Side-chain replacements in a nanobody against an abasic site processing protein

The target is the abasic site processing protein of Pseudidiomarina: MCGRMNVIAAPITQYLQEQLGLDFQTVDNSDLRPTQRVDVIMSSQRGLLQVTTHWGIQPTWAKHALINAKVETAAQKTTFKRAYAESRCLIPVSGWYEWRLENERKQKYLFSARNQQPLLMAGIVFKGKQGPELVTFTTAPTPTCAVYHDRMPLIIPSQHIDYWFNSTPAQLDAVARHVEDDAIAVERA

The starting nanobody, numbered sequentially like the target, is: EVQLLESGGGLVQPGGSLRLSCAASGRTSSLYQMGWFRQAPGKGREFVATILIVLGFTYYGDSVKGRFTISRDNSKNTAYLQMNSLRAEDTAVYYCAAVSNPGIYLPPPSSYQYWGQGTQVTVSS

Computed backbone of the complex, before any changes:
Amino acid sequence: MCGRMNVIAAPITQYLQEQLGLDFQTVDNSDLRPTQRVDVIMSSQRGLLQVTTHWGIQPTWAKHALINAKVETAAQKTTFKRAYAESRCLIPVSGWYEWRLENERKQKYLFSARNQQPLLMAGIVFKGKQGPELVTFTTAPTPTCAVYHDRMPLIIPSQHIDYWFNSTPAQLDAVARHVEDDAIAVERA
Amino acid sequence: EVQLLESGGGLVQPGGSLRLSCAASGRTSSLYQMGWFRQAPGKGREFVATILIVLGFTYYGDSVKGRFTISRDNSKNTAYLQMNSLRAEDTAVYYCAAVSNPGIYLPPPSSYQYWGQGTQVTVSS
Repeated sequence: MCGRMNVIAAPITQYLQEQLGLDFQTVDNSDLRPTQRVDVIMSSQRGLLQVTTHWGIQPTWAKHALINAKVETAAQKTTFKRAYAESRCLIPVSGWYEWRLENERKQKYLFSARNQQPLLMAGIVFKGKQGPELVTFTTAPTPTCAVYHDRMPLIIPSQHIDYWFNSTPAQLDAVARHVEDDAIAVERA
Repeated sequence: EVQLLESGGGLVQPGGSLRLSCAASGRTSSLYQMGWFRQAPGKGREFVATILIVLGFTYYGDSVKGRFTISRDNSKNTAYLQMNSLRAEDTAVYYCAAVSNPGIYLPPPSSYQYWGQGTQVTVSS
């Protein structure tokens, strides 16, 4: 679930320079998977900056790596609440993939912005043994996305970037700032 | 450009402590990571410690974990290496190093862009 991303570097780099004045250097990966490097945006007193992470954390109590967290409950979960308060990030992507079971086989679908611009996925960053580690947020799907999967990535519209970075978890919980349904296109991959 | 200047090296007895400093000057606003490497005579350069400037995450080489602490004073653009419980095998030239690009985990020395001149630490009876 929400475990595969599409990254087309040149449009992302251009978009972030134009919209944010951010020099963002990433690489093409049309099949970005857990454990791999993921370039993210974080906020600091110096402004926005790029951080390189690896996707997923492995708590000592967990049988399996954790790659997602439900945004609806992250503020109350011991594992996620500190990072949600202190270490939020945005992940520029071109899209993401989901699979839907159709006639006993899984069909791949690509989700992307209808206007073909990059999307900003929401996430949180942890200290890992070998460097920063990423967990992405999921949320309830918009109606179009719900046809395919019962969760979707939390997508932050570009006009709400400051709100995402500067609000408390309580403020974010009270007013969700997620992408509108009509902004997402789906195609068979 | 960034210039790095180490200080605080010297002679110390086994079990003693030293604090190394690395002052950064120049275009320091672009720095992402500062760290320390060391080179003993006849050996290659060994990773000692690094700090991610914005996140504050610290990472240490296995031979120094629990004995050394890296920290940073953002107002002075200075990184510190507190070295405690020093041993003879800690004798080396210690180099400060820095990176202006993100995403460095425990990298080889060739990944660091800026290097200081080194400061000698000698642990001897």

Nothing here is measured in a laboratory: the structures and the effect of each change are computed predictions.

The first variant carries Y105E in the binder's CDR3, where the tyrosine rests against target H54 and Q130. The predicted verdict is neutral for binding. The glutamate lies against target R37 instead, and proximity to a positive side chain may offset the loss of the ring. The starting design remains the parent.

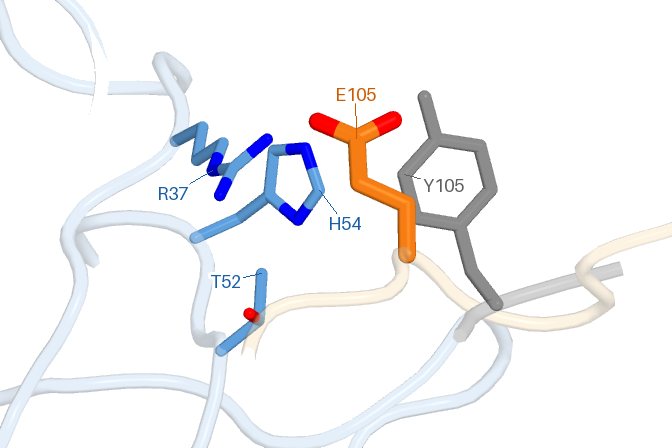
Y105E near target R37, T52 and H54, with the old binder overlaid on the new pose; close-ups show old side chains in gray, new ones in orange and target residues in blue. The close-ups each come from a single predicted structure, whose polar contacts are dashed; some don't hold up in repeat predictions, and the text doesn't count them.

The next variant combines F57L and Y105F. In CDR2, F57 contacts target F126, K127 and P132, while Y105 meets target H54 and Q130. Once both are replaced, the binder is predicted to bind far more loosely, and the parent stands. No reliable pose emerges, so the loss cannot be traced to either the ring at 57 or the hydroxyl at 105.

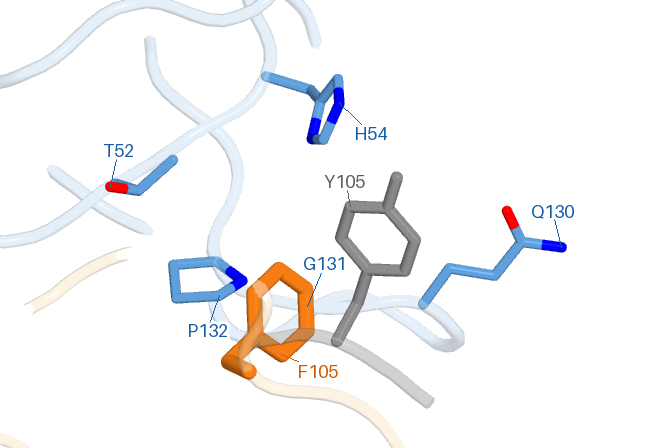
Y105F with target T52, H54 and Q130 to P132.

S29N, Y59A and G103S alter one residue in each CDR. S29 grazes target R46 and G103 grazes target T52, whereas Y59 lies along target K127, K129 and G131 and hydrogen-bonds to the G128 backbone. With these replacements present, the binder's hold is expected to loosen, and they are dropped. The pose is uncertain. Removing the well-connected tyrosine is a plausible cause, though it is not tested alone.

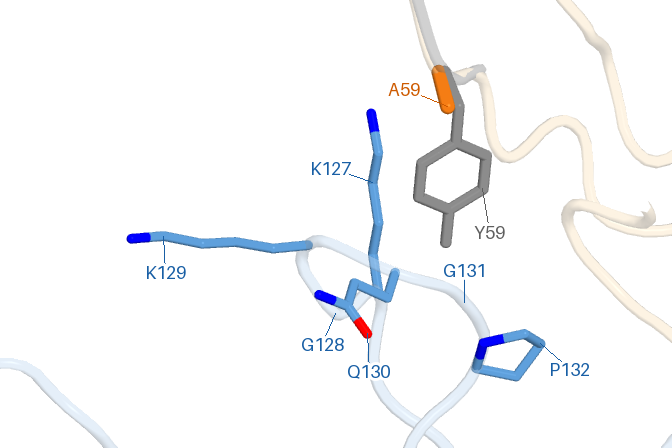
Y59A overlaid on the earlier design's pose, beside target K127 to P132.

V54D, F57W and L106I come next. In CDR2, V54 sits against target S44 and L49, and F57 against F126, K127 and P132; in CDR3, L106 only brushes target Q130. Together the replacements greatly strengthen predicted binding. D54 keeps the valine's neighbors while adding a hydrogen bond to target S44 and a salt bridge with R46. The larger W57 ring also reaches target V125, and I106 makes no consistent contact. Nearby, binder Y59 shifts its hydrogen bond to the target K127 backbone. Charge pairing and fuller packing probably both help, although their shares cannot be separated. This variant becomes the parent.

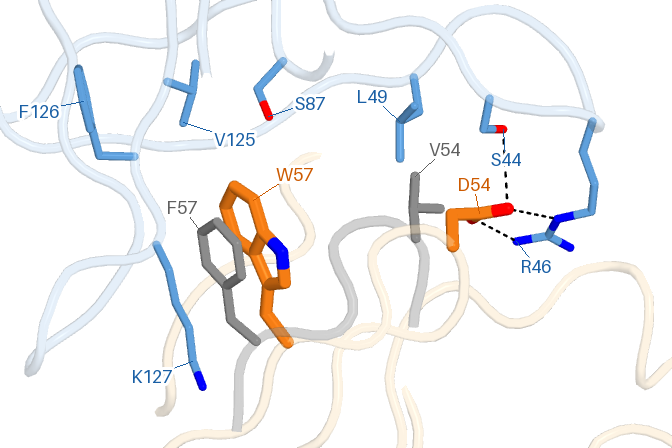
F57W and V54D with target S44, R46, L49, S87 and V125 to K127.

Another variant pairs S30G with Y59H. S30 makes only glancing contact with target R46, while Y59 spans the target loop from K127 to G131 and bonds to its backbone. In the prediction, this binder falls far short of the parent and is set aside. G30 has no steady partner, and H59 retains only target G131. Histidine seems too short to cover the loop and supply the same hydrogen bond, though glycine's flexibility may also cost something.

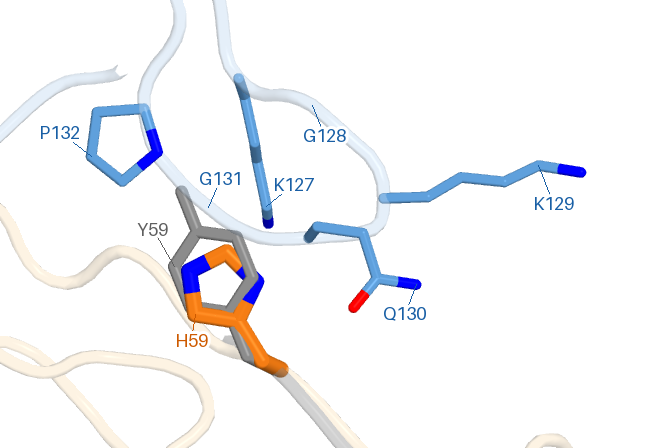
Y59H beside target K127 to P132.

D54T, Y105H and I106N are then tried together. D54 bonds to target S44 and pairs with R46. In this parent, Y105 hydrogen-bonds to target H54 and touches T52 and Q130 to P132, while I106 has no regular partner. Owing to these replacements, the modelled complex weakens greatly, so the parent is kept. T54 touches only target L49. H105 bonds to the target T52 backbone but loses H54 and Q130, and N106 makes no lasting contact. The lost salt bridge and smaller ring are both likely contributors.

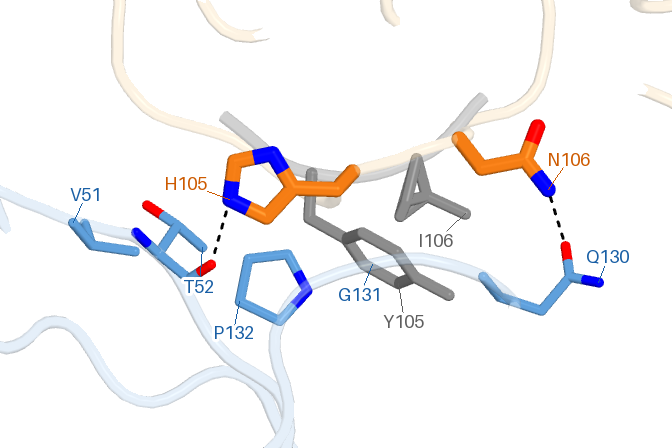
Y105H and I106N near target V51, T52 and Q130 to P132, with the old binder overlaid on the new pose.

Y59A returns, now with P102Y. Y59 covers the target's K127 loop, and P102 in CDR3 rests against target D23 and Q50. The pair is predicted to be strongly destabilizing for binding and is not retained. No dependable pose is available to explain this. The result fits a need for tyrosine at 59, but exchanging a rigid proline for a bulky ring could also disturb CDR3.

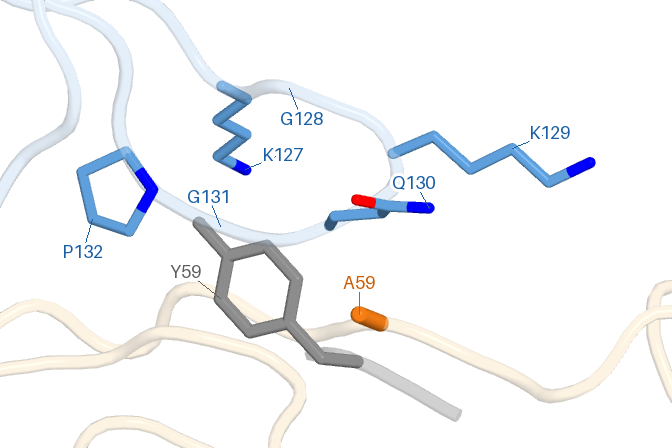
Y59A beside target K127 to P132.

G103R replaces a CDR3 glycine that lightly touches target Q50 and T52. Once the arginine is in place, the binder is predicted to bind more tightly. R103 forms a salt bridge with target D23, hydrogen-bonds to its backbone and lies against Q25 and Q50. Binder I104 also gains a backbone hydrogen bond with target Q50. The long, positive side chain apparently reaches partners that glycine cannot, and may help seat CDR3 along the target strand. G103R joins the parent.

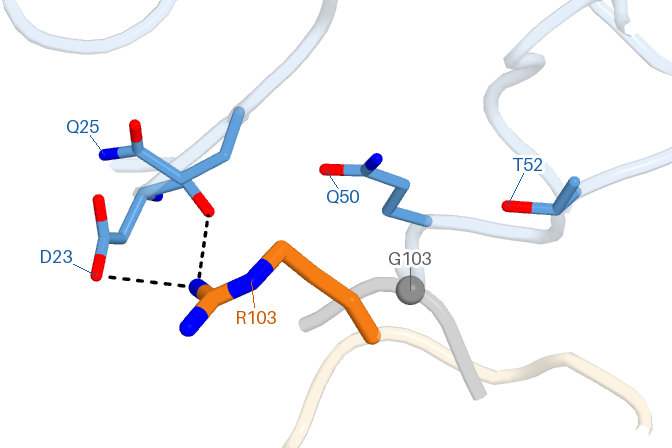
G103R with target D23, Q25, Q50 and T52.

The following variant carries S29Y and R103Q. The S29 backbone bonds to target R46, and R103 engages target D23, Q25 and Q50. Provided both replacements are present, the predicted hold loosens, and the parent is unchanged. Y29 preserves the backbone bond, but Q103 merely skims target T52. Losing arginine's reach and charge is the likelier explanation, though the two changes are not separated.

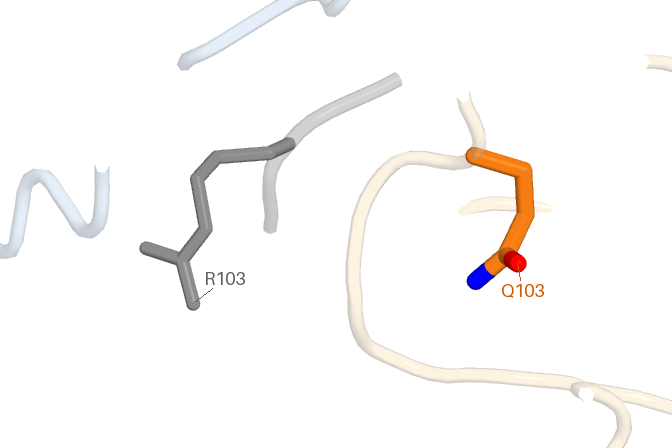
R103Q, with the old binder overlaid on the new pose and no target residue close enough to be drawn.

I104L, Y105D and I106P rewrite a stretch of CDR3. I104 lies against target L49 and V51 and forms backbone hydrogen bonds with Q50 and T52. Y105 contacts target T52, and I106 brushes target Q130 to P132. The set weakens predicted binding and is discarded. The pose shifts, leaving L104, D105 and P106 in only faint contact with target T52, H54 and Q130, respectively. Loss of backbone pairing with the target strand may be responsible.

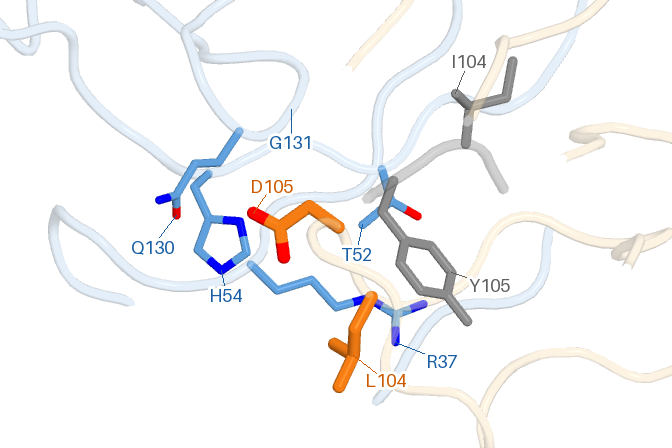
I104L and Y105D near target R37, T52, H54, Q130 and G131, with the old binder overlaid on the new pose.

L55V and I104D follow. L55 in CDR2 contacts target M42, while I104 pairs with the target strand beside L49 and V51. Assessed computationally, this binder greatly underperforms the parent, which stays. V55 still reaches target M42, but the pose moves and D104 only grazes target R37, T52 and H54, without the backbone bonds. A charged carboxylate is probably a poor substitute for isoleucine against a nonpolar patch.

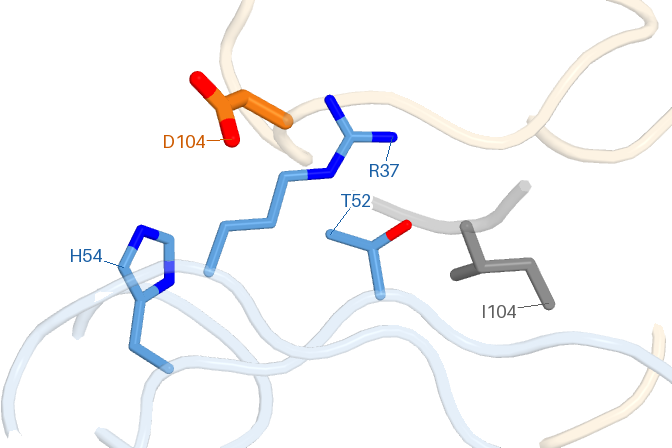
I104D near target R37, T52 and H54, with the old binder overlaid on the new pose.

Y32H, I53M and D54T change the binder around target R46. Y32 in CDR1 contacts target R46 and L49, I53 brushes R46, and D54 pairs with R46 and bonds to S44. With these replacements, the complex is predicted to weaken sharply, and none is kept. H32 and M53 retain their predecessors' contacts. T54 still touches target S44 and R46 but makes neither the hydrogen bond nor the salt bridge. Binder T28 and N77 gain hydrogen bonds to R46, which apparently do not compensate.

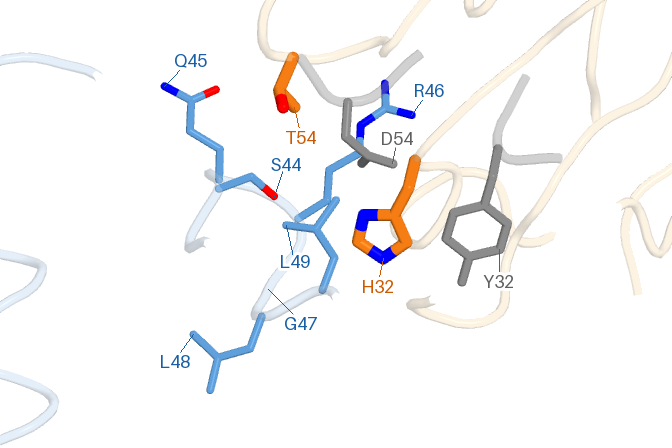
D54T and Y32H with target S44 to L49.

D54I and R103Q replace the binder residues that form salt bridges with target R46 and D23, respectively. The computed verdict is strongly destabilizing for binding, and the parent is retained. In a shifted pose, I54 lies against target R46 and L49, and Q103 scarcely reaches target T52. Nonpolar contact at 54 does not appear to make up for removing both charge pairs.

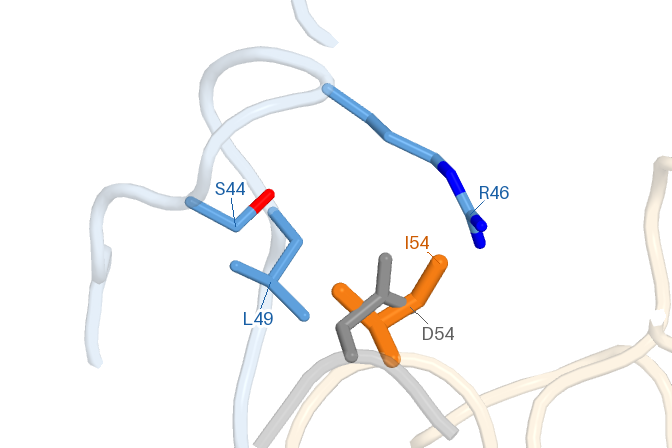
D54I with target S44, R46 and L49.

The next variant introduces T58P and N101D. The backbone of T58 in CDR2 hydrogen-bonds to target K127, while N101 in CDR3 has no stable target contact. Once both are made, the binder is expected to bind more tightly. P58 preserves the backbone bond and adds packing against target K127, while D101 remains without a steady partner. Binder Y32 and L55 gain contact with target V51, and binder L52 with target P132, although D54 loses its bond to target S44. Proline may stiffen CDR2 in a suitable shape, but an indirect effect of D101 is also possible. This variant becomes the parent.

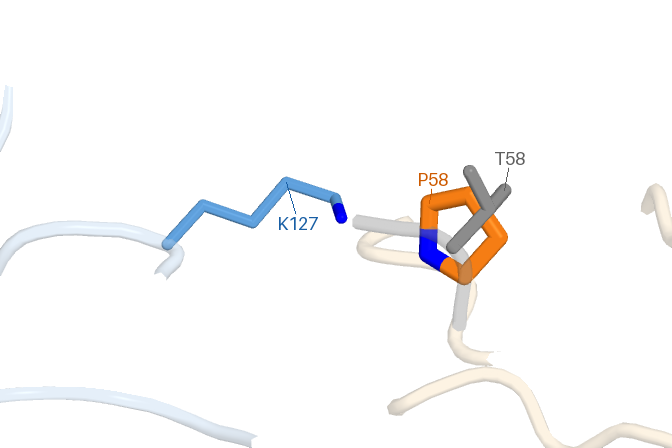
T58P beside target K127.

I106Q replaces an isoleucine that now rests against target Q130. With glutamine present, the binder's hold is predicted to loosen greatly, so isoleucine stays. Q106 keeps that contact and even hydrogen-bonds to the target Q130 backbone. However, binder Y32 loses target V51, and binder P102 loses a backbone bond with target T52. The local gain may come at the cost of CDR3's seating, though the contacts do not fully explain so large a decline.

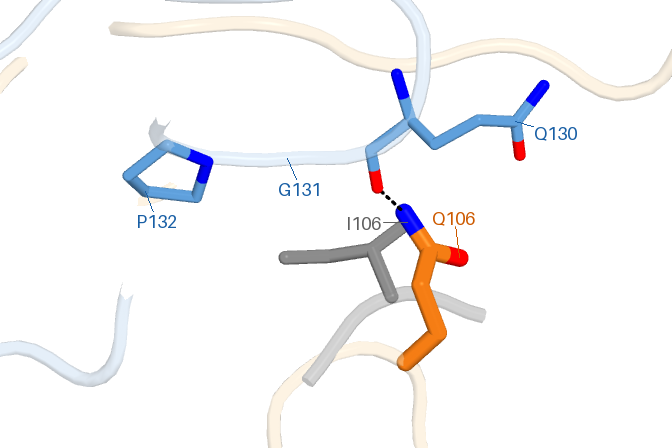
I106Q with target Q130, G131 and P132.

W57F and R103G restore two starting residues. W57 contacts target S87, V125 to K127 and P132, while R103 in this parent touches only target Q25. The pair greatly weakens predicted binding and is not carried forward. The pose shifts: F57 loses target S87 and F126 while gaining M42 and V51, and G103 only brushes target D23 and Q50. The larger side chains probably hold a better-fitting pose, although neither reversal is isolated here.

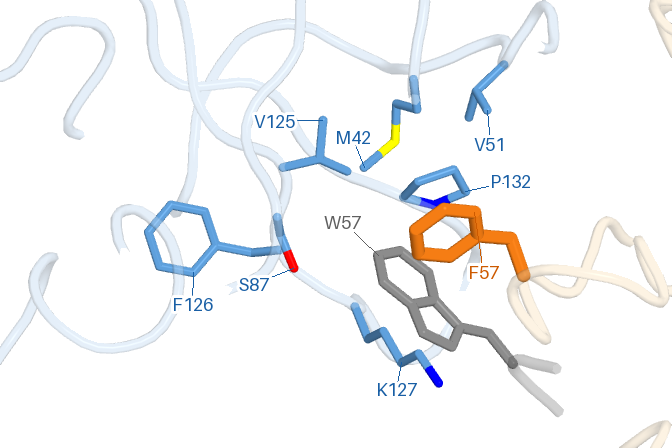
W57F with target M42, V51, S87, V125 to K127 and P132.

Y59Q replaces the tyrosine that bonds to the target K127 backbone and lies along K127 and K129 to P132. This binder is predicted to perform far below the parent and is set aside. Q59 hydrogen-bonds to the backbones of target G128 and G131, but the ring's packing is gone, as is the bond between binder P58 and target K127. This single replacement suggests that the loop needs broad aromatic contact, for which hydrogen bonds alone are no substitute.

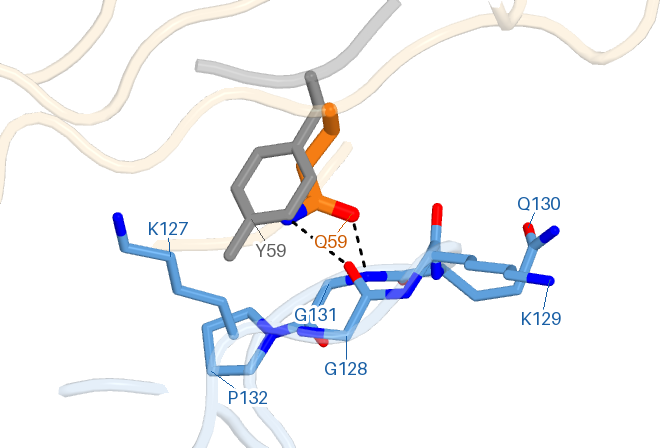
Y59Q beside target K127 to P132.

The best design carries V54D, F57W, T58P, N101D, G103R and L106I. It has a confidently modelled interface and is predicted to bind far better than the starting nanobody.

Its sequence is: EVQLLESGGGLVQPGGSLRLSCAASGRTSSLYQMGWFRQAPGKGREFVATILIDLGWPYYGDSVKGRFTISRDNSKNTAYLQMNSLRAEDTAVYYCAAVSDPRIYIPPPSSYQYWGQGTQVTVSS

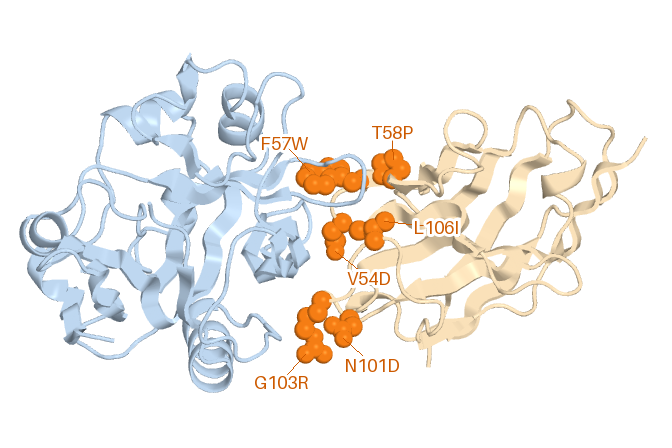
The final complex, with the target in pale blue, the binder in pale orange and side chains that differ from the start as orange spheres.

Against this target, the predictions favor a CDR2 that covers the region from target V125 to P132, with tryptophan at binder position 57, tyrosine at 59 and a backbone bond from 58, where proline fits. They favor aspartate at binder 54 opposite target R46, and a long, positive arginine at binder 103 near target D23 and Q25, although its salt bridge does not persist in the final model. Binder Y32 and L55 cover target V51, while CDR3 makes backbone contact with the neighboring strand residue T52. Isoleucine is favored at binder 104 and 106. Tyrosine at 105 makes broad contact in the final design, though glutamate is tolerated in the starting one.

The predictions disfavor smaller replacements for Y59 and glutamine at binder 106, even where new hydrogen bonds form. On the less direct evidence of combined replacements, they also disfavor shrinking the ring at 57, removing the charge at 54 or 103, and placing an acid at 104 beside the target's nonpolar L49 and V51.